User: Which surface of this bacterial CBS domain-containing protein does the 86-residue minibinder cover?

Target: MKVKDIMEPIKNWLTPEMSLREAVQVMRSTKRGHGLSVNGIVVLDQAMNLVGIVSTKDILRIIIPAHVFFEERLSDISWESIRREKSAIAESMLVSKIMTEDVRVIAAEETLLRCADIFLTEQIRRLPVVRSDGKVVGVVYLRDVYNALTKLLLE

Starting binder: DERITEDEFFRRAVPAQQDFRRQFKAVEARAREEDARIQARYGRTGDEALLERGLAELSRRSEREEQALVQAMQRRVEAVDARLDR

A model of the two together, with the target as the first chain:
Amino acid sequence: MKVKDIMEPIKNWLTPEMSLREAVQVMRSTKRGHGLSVNGIVVLDQAMNLVGIVSTKDILRIIIPAHVFFEERLSDISWESIRREKSAIAESMLVSKIMTEDVRVIAAEETLLRCADIFLTEQIRRLPVVRSDGKVVGVVYLRDVYNALTKLLLE
Amino acid sequence: DERITEDEFFRRAVPAQQDFRRQFKAVEARAREEDARIQARYGRTGDEALLERGLAELSRRSEREEQALVQAMQRRVEAVDARLDR
């Protein structure tokens, strides 16, 4: 059994030129299997080359200003004024400015055991899947590898 | 009908995303114009309740239009993906 047999195919991605607002709407509308929202999405250029990944943490890091964490009680913070400021820049802030560029990948032809090794060694939960020419064709998730390997164990 | 390769998938899916981006920017531009009209009306009238209702209604409409564009893009890509030979 190979990574390509259990990966989710690429059906949604961001581009480096997208705004933060575009990215948020795509991520909020995107579901992985069983209707679960994604918490990370690949960034591809027009040739479908992997250039980065955007996580929900990356987005939170942008919309929560650093000074908020100096307040004695977060409940006293005026989120309306913060929201207004970040909403005003959401149309111009680019995905290329917020994405993580150093992204670990795995080949579609790799075994699930190799995939599990990478997940455990690097403590990550998802891997973009590439074919031999480097283009991204899917994403494999730790939970799906776990489900596949434990199913084989119980047979 | 016929199955397609991953290269053909890329060639057919990229235009869907390009169309999405163009249409999304158009929604944003129309929303900025309407926002400006709502603000100008407030400047003439001083009616805060009308301003707040107008901005809230604009925000809800813009969000619906933007989400509809994402969903349309996703349906186009899904239709192409359904023909992909894996």
């Amino acid at each position: 059994m190979k990574v390509k047999d259990i990966m989710e195919p690429i059906k949604n991605w961001l581009t480096p030129e997208m705004s933060l607002r575009e990215a948020v709407q795509v991520m909020r509308s995107t579901k992985r299997g069983h209707g679960l929202s994604v918490n990370g999405i690949v960034v591809l250029d027009q040739a479908m080359n992997l250039v980065g990944i955007v996580s929900t943490k990356d987005i939170l890091r942008i919309i929560i200003p650093a000074h908020v964490f100096f307040e004695e009680r977060l409940s006293d913070i005026s989120w309306e004024s913060i929201r207004r400021e970040k909403s005003a820049i959401a149309e111009s802030m680019l995905v290329s400015k917020i994405m993580t560029e150093d992204v670990r990948v795995i080949a579609a032809e790799e075994t699930l055991l190799r995939c599990a090794d990478i997940f455990l060694t690097e403590q990550i939960r998802r891997l973009p899947v590439v074919r031999s020419d480097g283009k991204v064709v899917g994403v494999v998730y730790l939970r799906d590898v776990y489900n596949a390997l434990t199913k084989l164990l119980l047979e | 009908d016929e199955r397609i390769t991953e290269d053909e998938f890329f060639r057919r899916a990229v235009p869907a995303q390009q169309d999405f981006r163009r249409q999304f920017k158009a929604v944003e531009a129309r929303a900025r114009e309407e926002d400006a009209r709502i603000q100008a009306r407030y400047g003439r009238t001083g009616d805060e309740a009308l301003l707040e209702r107008g901005l809230a209604e604009l925000s809800r409409r813009s969000e619906r239009e933007e989400q509809a564009l994402v969903q349309a893009m996703q349906r186009r890509v899904e239709a192409v993906d359904a023909r992909l030979d894996r």

Advisor: The binder's two helices lie across the target helix running from Arg21 to Ser29 and the neighbouring loops. Target Trp13, Met18, Val26 and Met48 offer nonpolar surface, with charged residues around the rim. All structures and binding effects here are computed, so they are plausible estimates rather than measurements.

User: What does the first step, Q39V with E48R, do to the binder?

Advisor: Predicted affinity rises, and both substitutions enter the working design. Binder Gln39 had no steady contact, whereas valine grazes target Trp79 and Glu80. Binder Leu51 and Leu55 now rest against Trp79, and binder Asp35 pairs with target Arg83. Position 48 stays out of contact. The wider footprint probably helps, though neither substitution can be credited alone.

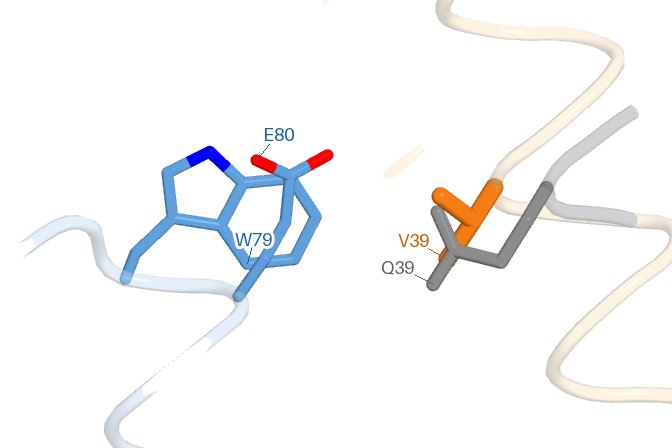
Q39V beside target Trp79 and Glu80, with the old side chain gray, the new one orange and target residues blue. Only one of the repeated predictions is pictured each time, with dashes for its possible hydrogen bonds; some don't hold up in repeat predictions, and the text doesn't count them.

User: What about F24W, K25R and Q67N?

Advisor: The calculation strongly disfavors them. Binder Trp24 covers the same residues as phenylalanine, while Arg25 loses lysine's faint contact with target Glu22. The shorter binder Asn67 keeps a hydrogen bond to target Ser29 but loses the one to Gln25, so reach may matter.

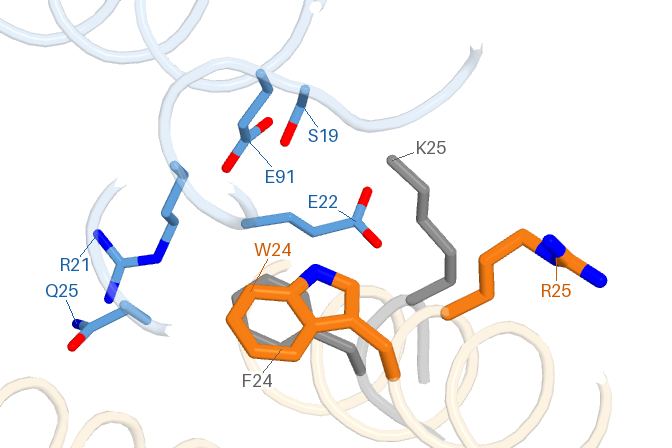
F24W and K25R near target Arg21, Glu22 and Gln25.

User: And F10L with V39R?

Advisor: Predicted affinity falls sharply. Binder Leu10 still meets target Met48, but binder Arg39 finds no partner, and the contacts gained at target Trp79 and Arg83 disappear. A positive charge near Arg83 may unsettle that patch.

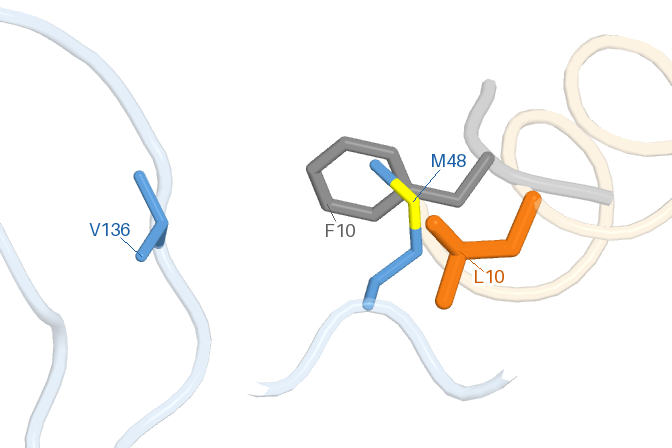
F10L with target Met48 and Val136.

User: How do R32M and L51Y fare?

Advisor: They are predicted to destabilize the complex greatly. Neutral methionine cannot keep binder Arg32's salt bridge to target Glu91, and tyrosine loses binder Leu51's contact with target Trp79. Binder Asp35 and Leu55 also lose their partners.

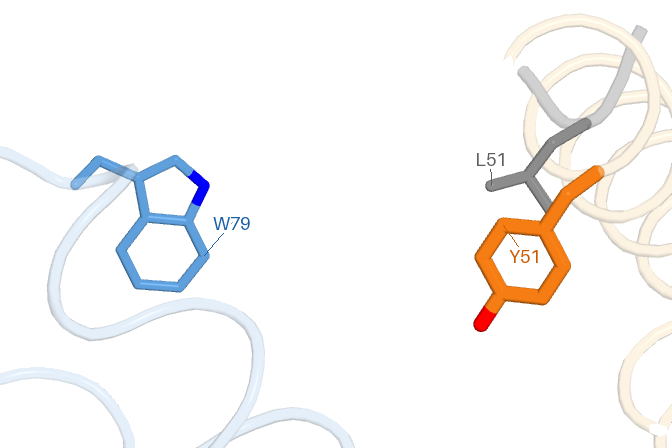
L51Y with target Trp79.

User: What happens with F20L and F24Y?

Advisor: This pair is heavily disfavored by the calculation. Binder Phe20 lay against target Met18 and Val26, and binder Phe24 against target Arg21, Glu22 and Gln25. The variant cannot be placed reliably, so disturbed central packing is only a guess.

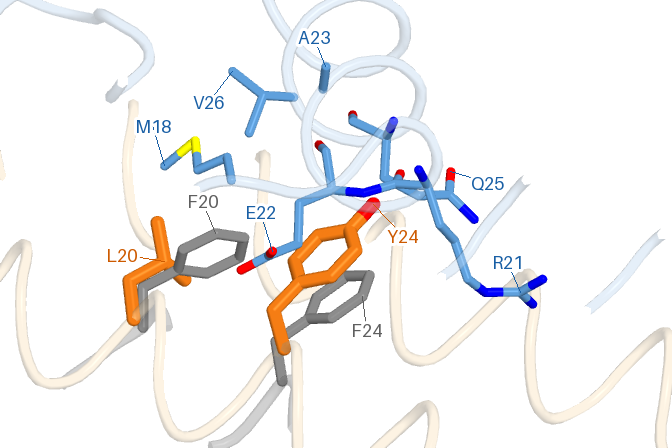
F20L and F24Y, overlaid on the earlier pose, near target Met18, Glu22 and Val26.

User: And E28F with R86K?

Advisor: Predicted affinity falls. Binder Phe28 keeps glutamate's contacts with target Arg21 and Glu91 while removing a like-charge pairing, and binder Lys86 loses arginine's contact with target Pro9. These changes do not clearly explain the decline.

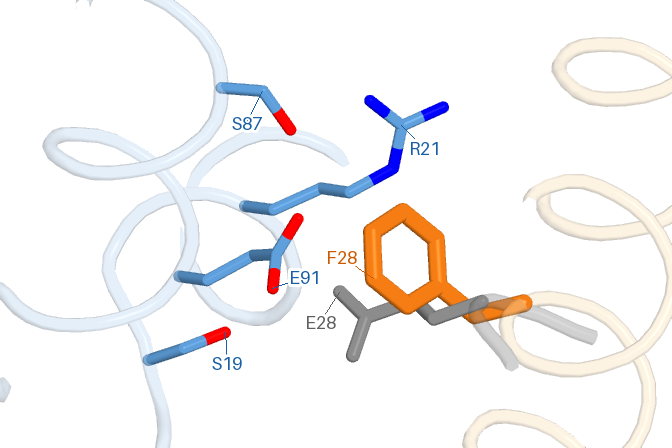
E28F near target Arg21 and Glu91.

User: What do R32I and V39L do?

Advisor: The calculation disfavors them. Binder Ile32 only brushes target Glu91, where arginine made a salt bridge, and binder Leu39 shifts its light contact to target Arg83. Both nonpolar replacements at position 32 accompany a decline, suggesting that its charge is useful.

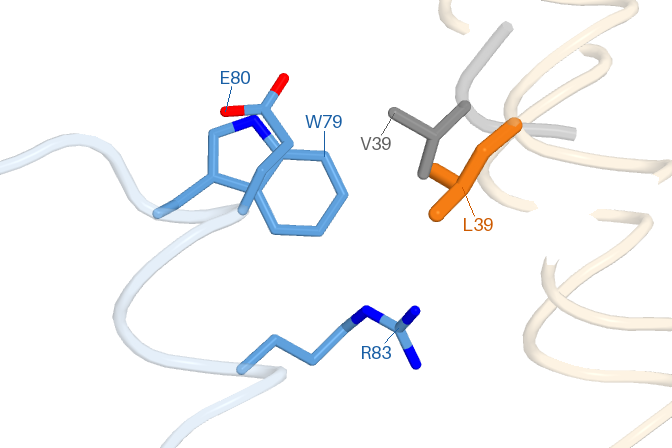
V39L near target Trp79, Glu80 and Arg83.

User: How about F10Q and Q74M?

Advisor: Predicted affinity drops steeply, and no dependable pose emerges. Binder Phe10 covered target Met48, while binder Gln74 hydrogen-bonded to target Asn12 and Thr30. Putting an amide on the nonpolar site and removing one from the polar site could both be costly.

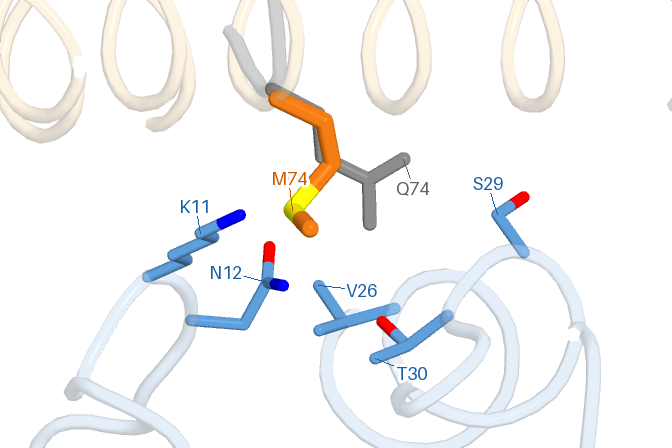
Q74M, overlaid on the earlier pose, near target Asn12, Ser29 and Thr30.

User: And Q17D with V70L?

Advisor: They are predicted to destabilize the complex severely. Binder Gln17 hydrogen-bonded to target Trp13, including its backbone, and binder Val70 sat against target Gln25, Val26 and Ser29. Aspartate may be too short and leucine too bulky, but the variant's placement is uncertain.

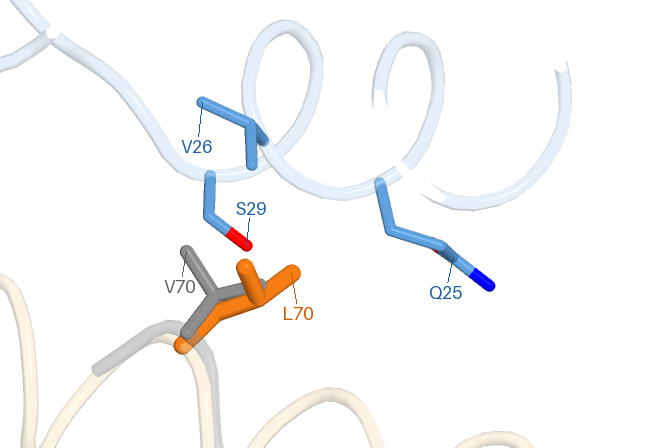
V70L, overlaid on the earlier pose, against target Gln25, Val26 and Ser29.

User: What follows from K25Y and Q74N?

Advisor: The calculation strongly disfavors this step and leaves its pose unresolved. Binder Lys25 hardly reached target Glu22, whereas binder Gln74 bonded to target Asn12 and Thr30. Asparagine retains the amide but may not span the gap, and tyrosine could also contribute.

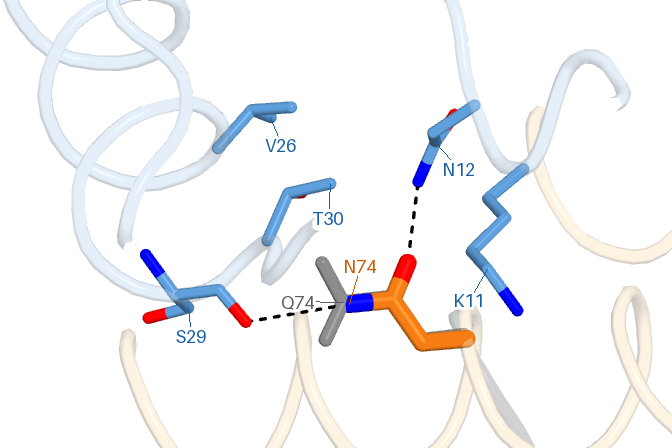
Q74N near target Asn12, Ser29 and Thr30.

User: What about E28R and E63D?

Advisor: These are predicted to stabilize the complex, and both join the working design. Binder Arg28 turns a like-charge pairing with target Glu91 into a salt bridge, although it lies near target Arg21. Binder Asp63 keeps the salt bridge to the target's own Arg28 and adds a hydrogen bond to target Gln25. Binder Gln74 also gains bonds to target Ser29. Better polar matching is a likely explanation.

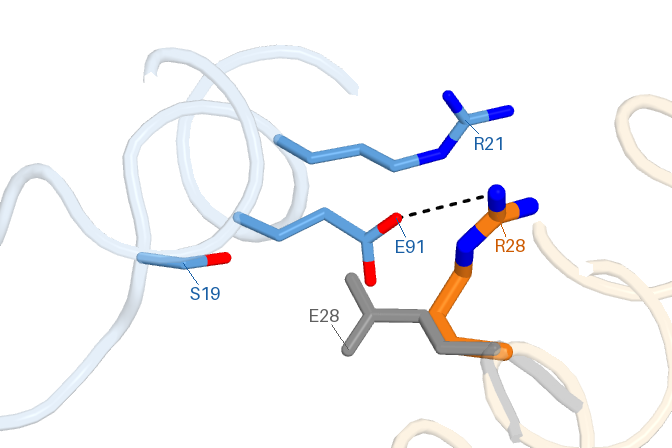
E28R near target Arg21 and Glu91.

User: And Q17F with V70Q?

Advisor: Predicted affinity falls a long way, with no trustworthy pose. Phenylalanine cannot reproduce binder Gln17's side-chain hydrogen bonds to target Trp13, and glutamine may fit poorly where compact binder Val70 met target Val26.

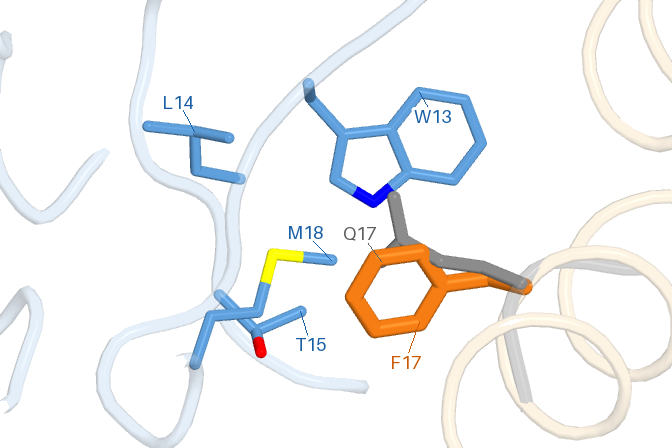
Q17F, overlaid on the earlier pose, near target Trp13 and Met18.

User: How do F10W and E66D compare?

Advisor: Predicted affinity is essentially unchanged, so the working design stays. Binder Trp10 keeps target Met48 and trades Lys135 for Trp13 and Leu44. Binder Asp66 still bonds to target Gln25 but loses the salt bridge to target Arg21, and binder Asp7 loses its bridge to target Arg131. Gains and losses may cancel.

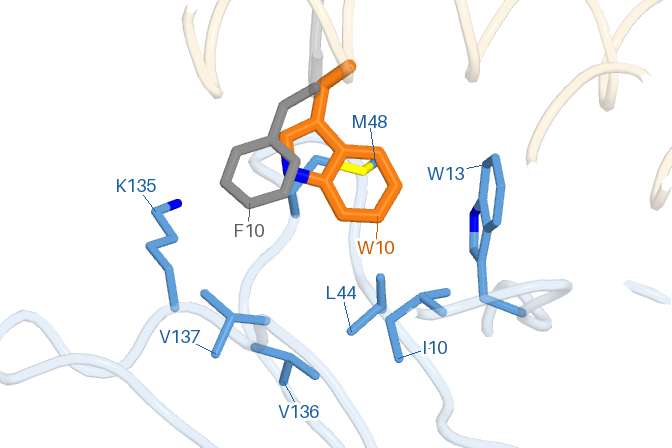
F10W among target Trp13, Leu44, Met48 and Lys135.

User: What about R28D, D63L and Q67W?

Advisor: They are strongly disfavored by the calculation. Binder Asp28 puts negative charge back beside target Glu91, and binder Leu63 gives up the salt bridge to target Arg28. Binder Trp67 leans on target Ser29, but positions 63 and 67 both lose hydrogen bonds to target Gln25. Nonpolar bulk seems a poor replacement for this network.

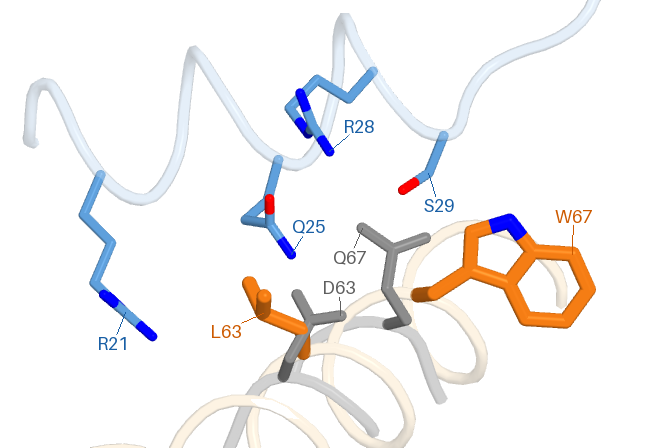
Q67W and D63L near target Gln25, Arg28 and Ser29.

User: And V14P with R86K?

Advisor: A large destabilization of the complex is predicted, without a reliable pose. Binder Val14 touched target Met48, while binder Arg86 only skimmed target Pro9. Proline lacks the backbone hydrogen that a helix needs, so it may distort the binder's first helix.

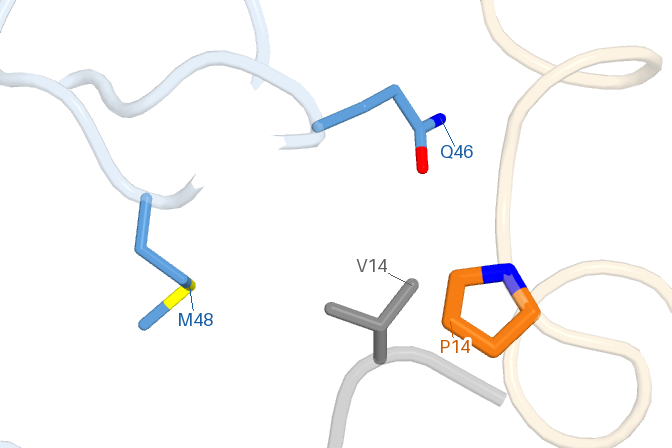
V14P, overlaid on the earlier pose, near target Gln46 and Met48.

User: What do R21H, R28V and D81A do?

Advisor: The calculation favors them, and all three are kept. Binder His21 hydrogen-bonds to target Glu22, replacing arginine's salt bridge there and its contacts with target Glu17 and Met18. Binder Val28 rests on target Glu91, giving up a salt bridge but escaping the like charge of target Arg21. Binder Ala81 meets target Lys11, where aspartate met Pro9. Binder Phe9 gains target Ile10, and binder Leu55 regains target Trp79. Less repulsion and better packing may outweigh the lost bridges.

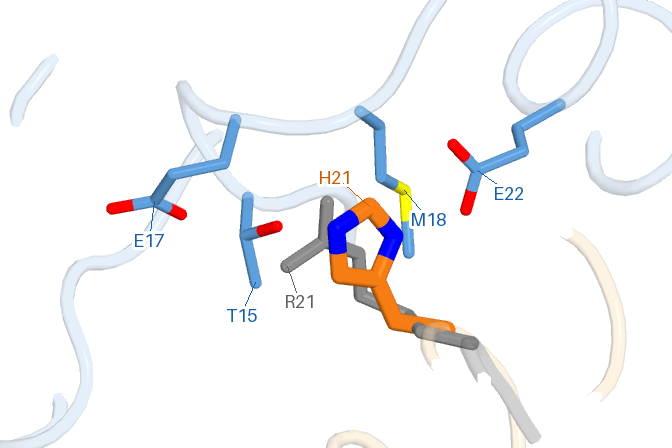
R21H near target Glu17, Met18 and Glu22.

User: Which design is best overall?

Advisor: The one carrying Q39V, E48R, E63D, R21H, E28V and D81A relative to the start. Its predicted affinity is far higher, and its interface is modelled with confidence.

Final binder: DERITEDEFFRRAVPAQQDFHRQFKAVVARAREEDARIVARYGRTGDRALLERGLAELSRRSDREEQALVQAMQRRVEAVAARLDR

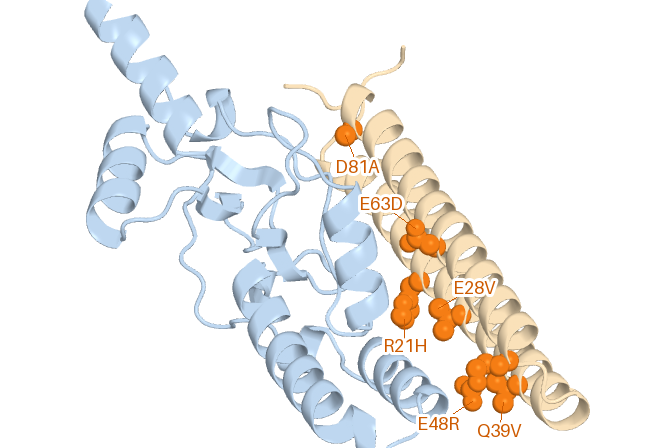
The final complex, with the target pale blue, the binder pale orange and side chains that differ from the start as orange spheres.

User: What does this target want from a binder?

Advisor: The predictions favor a nonpolar centre, with binder Phe20, Phe24 and compact Val70 over the target's Met18 to Ser29 stretch, and an aromatic residue at binder position 10 joining Val14 on target Met48. They favor glutamines at binder positions 17, 67 and 74, long enough to hydrogen-bond to target Trp13, Gln25 and Asn12 respectively.

At the rim, they favor binder Arg32, Asp35 and Asp63 opposite target Glu91, Arg83 and Arg28. Binder Leu51 and Leu55 extend the interface onto target Trp79, with small valine at binder position 39.

They argue against acid at binder position 28, proline within the first helix, and shortened or nonpolar replacements for those glutamines. Every step combines substitutions, so each single-position preference remains an inference.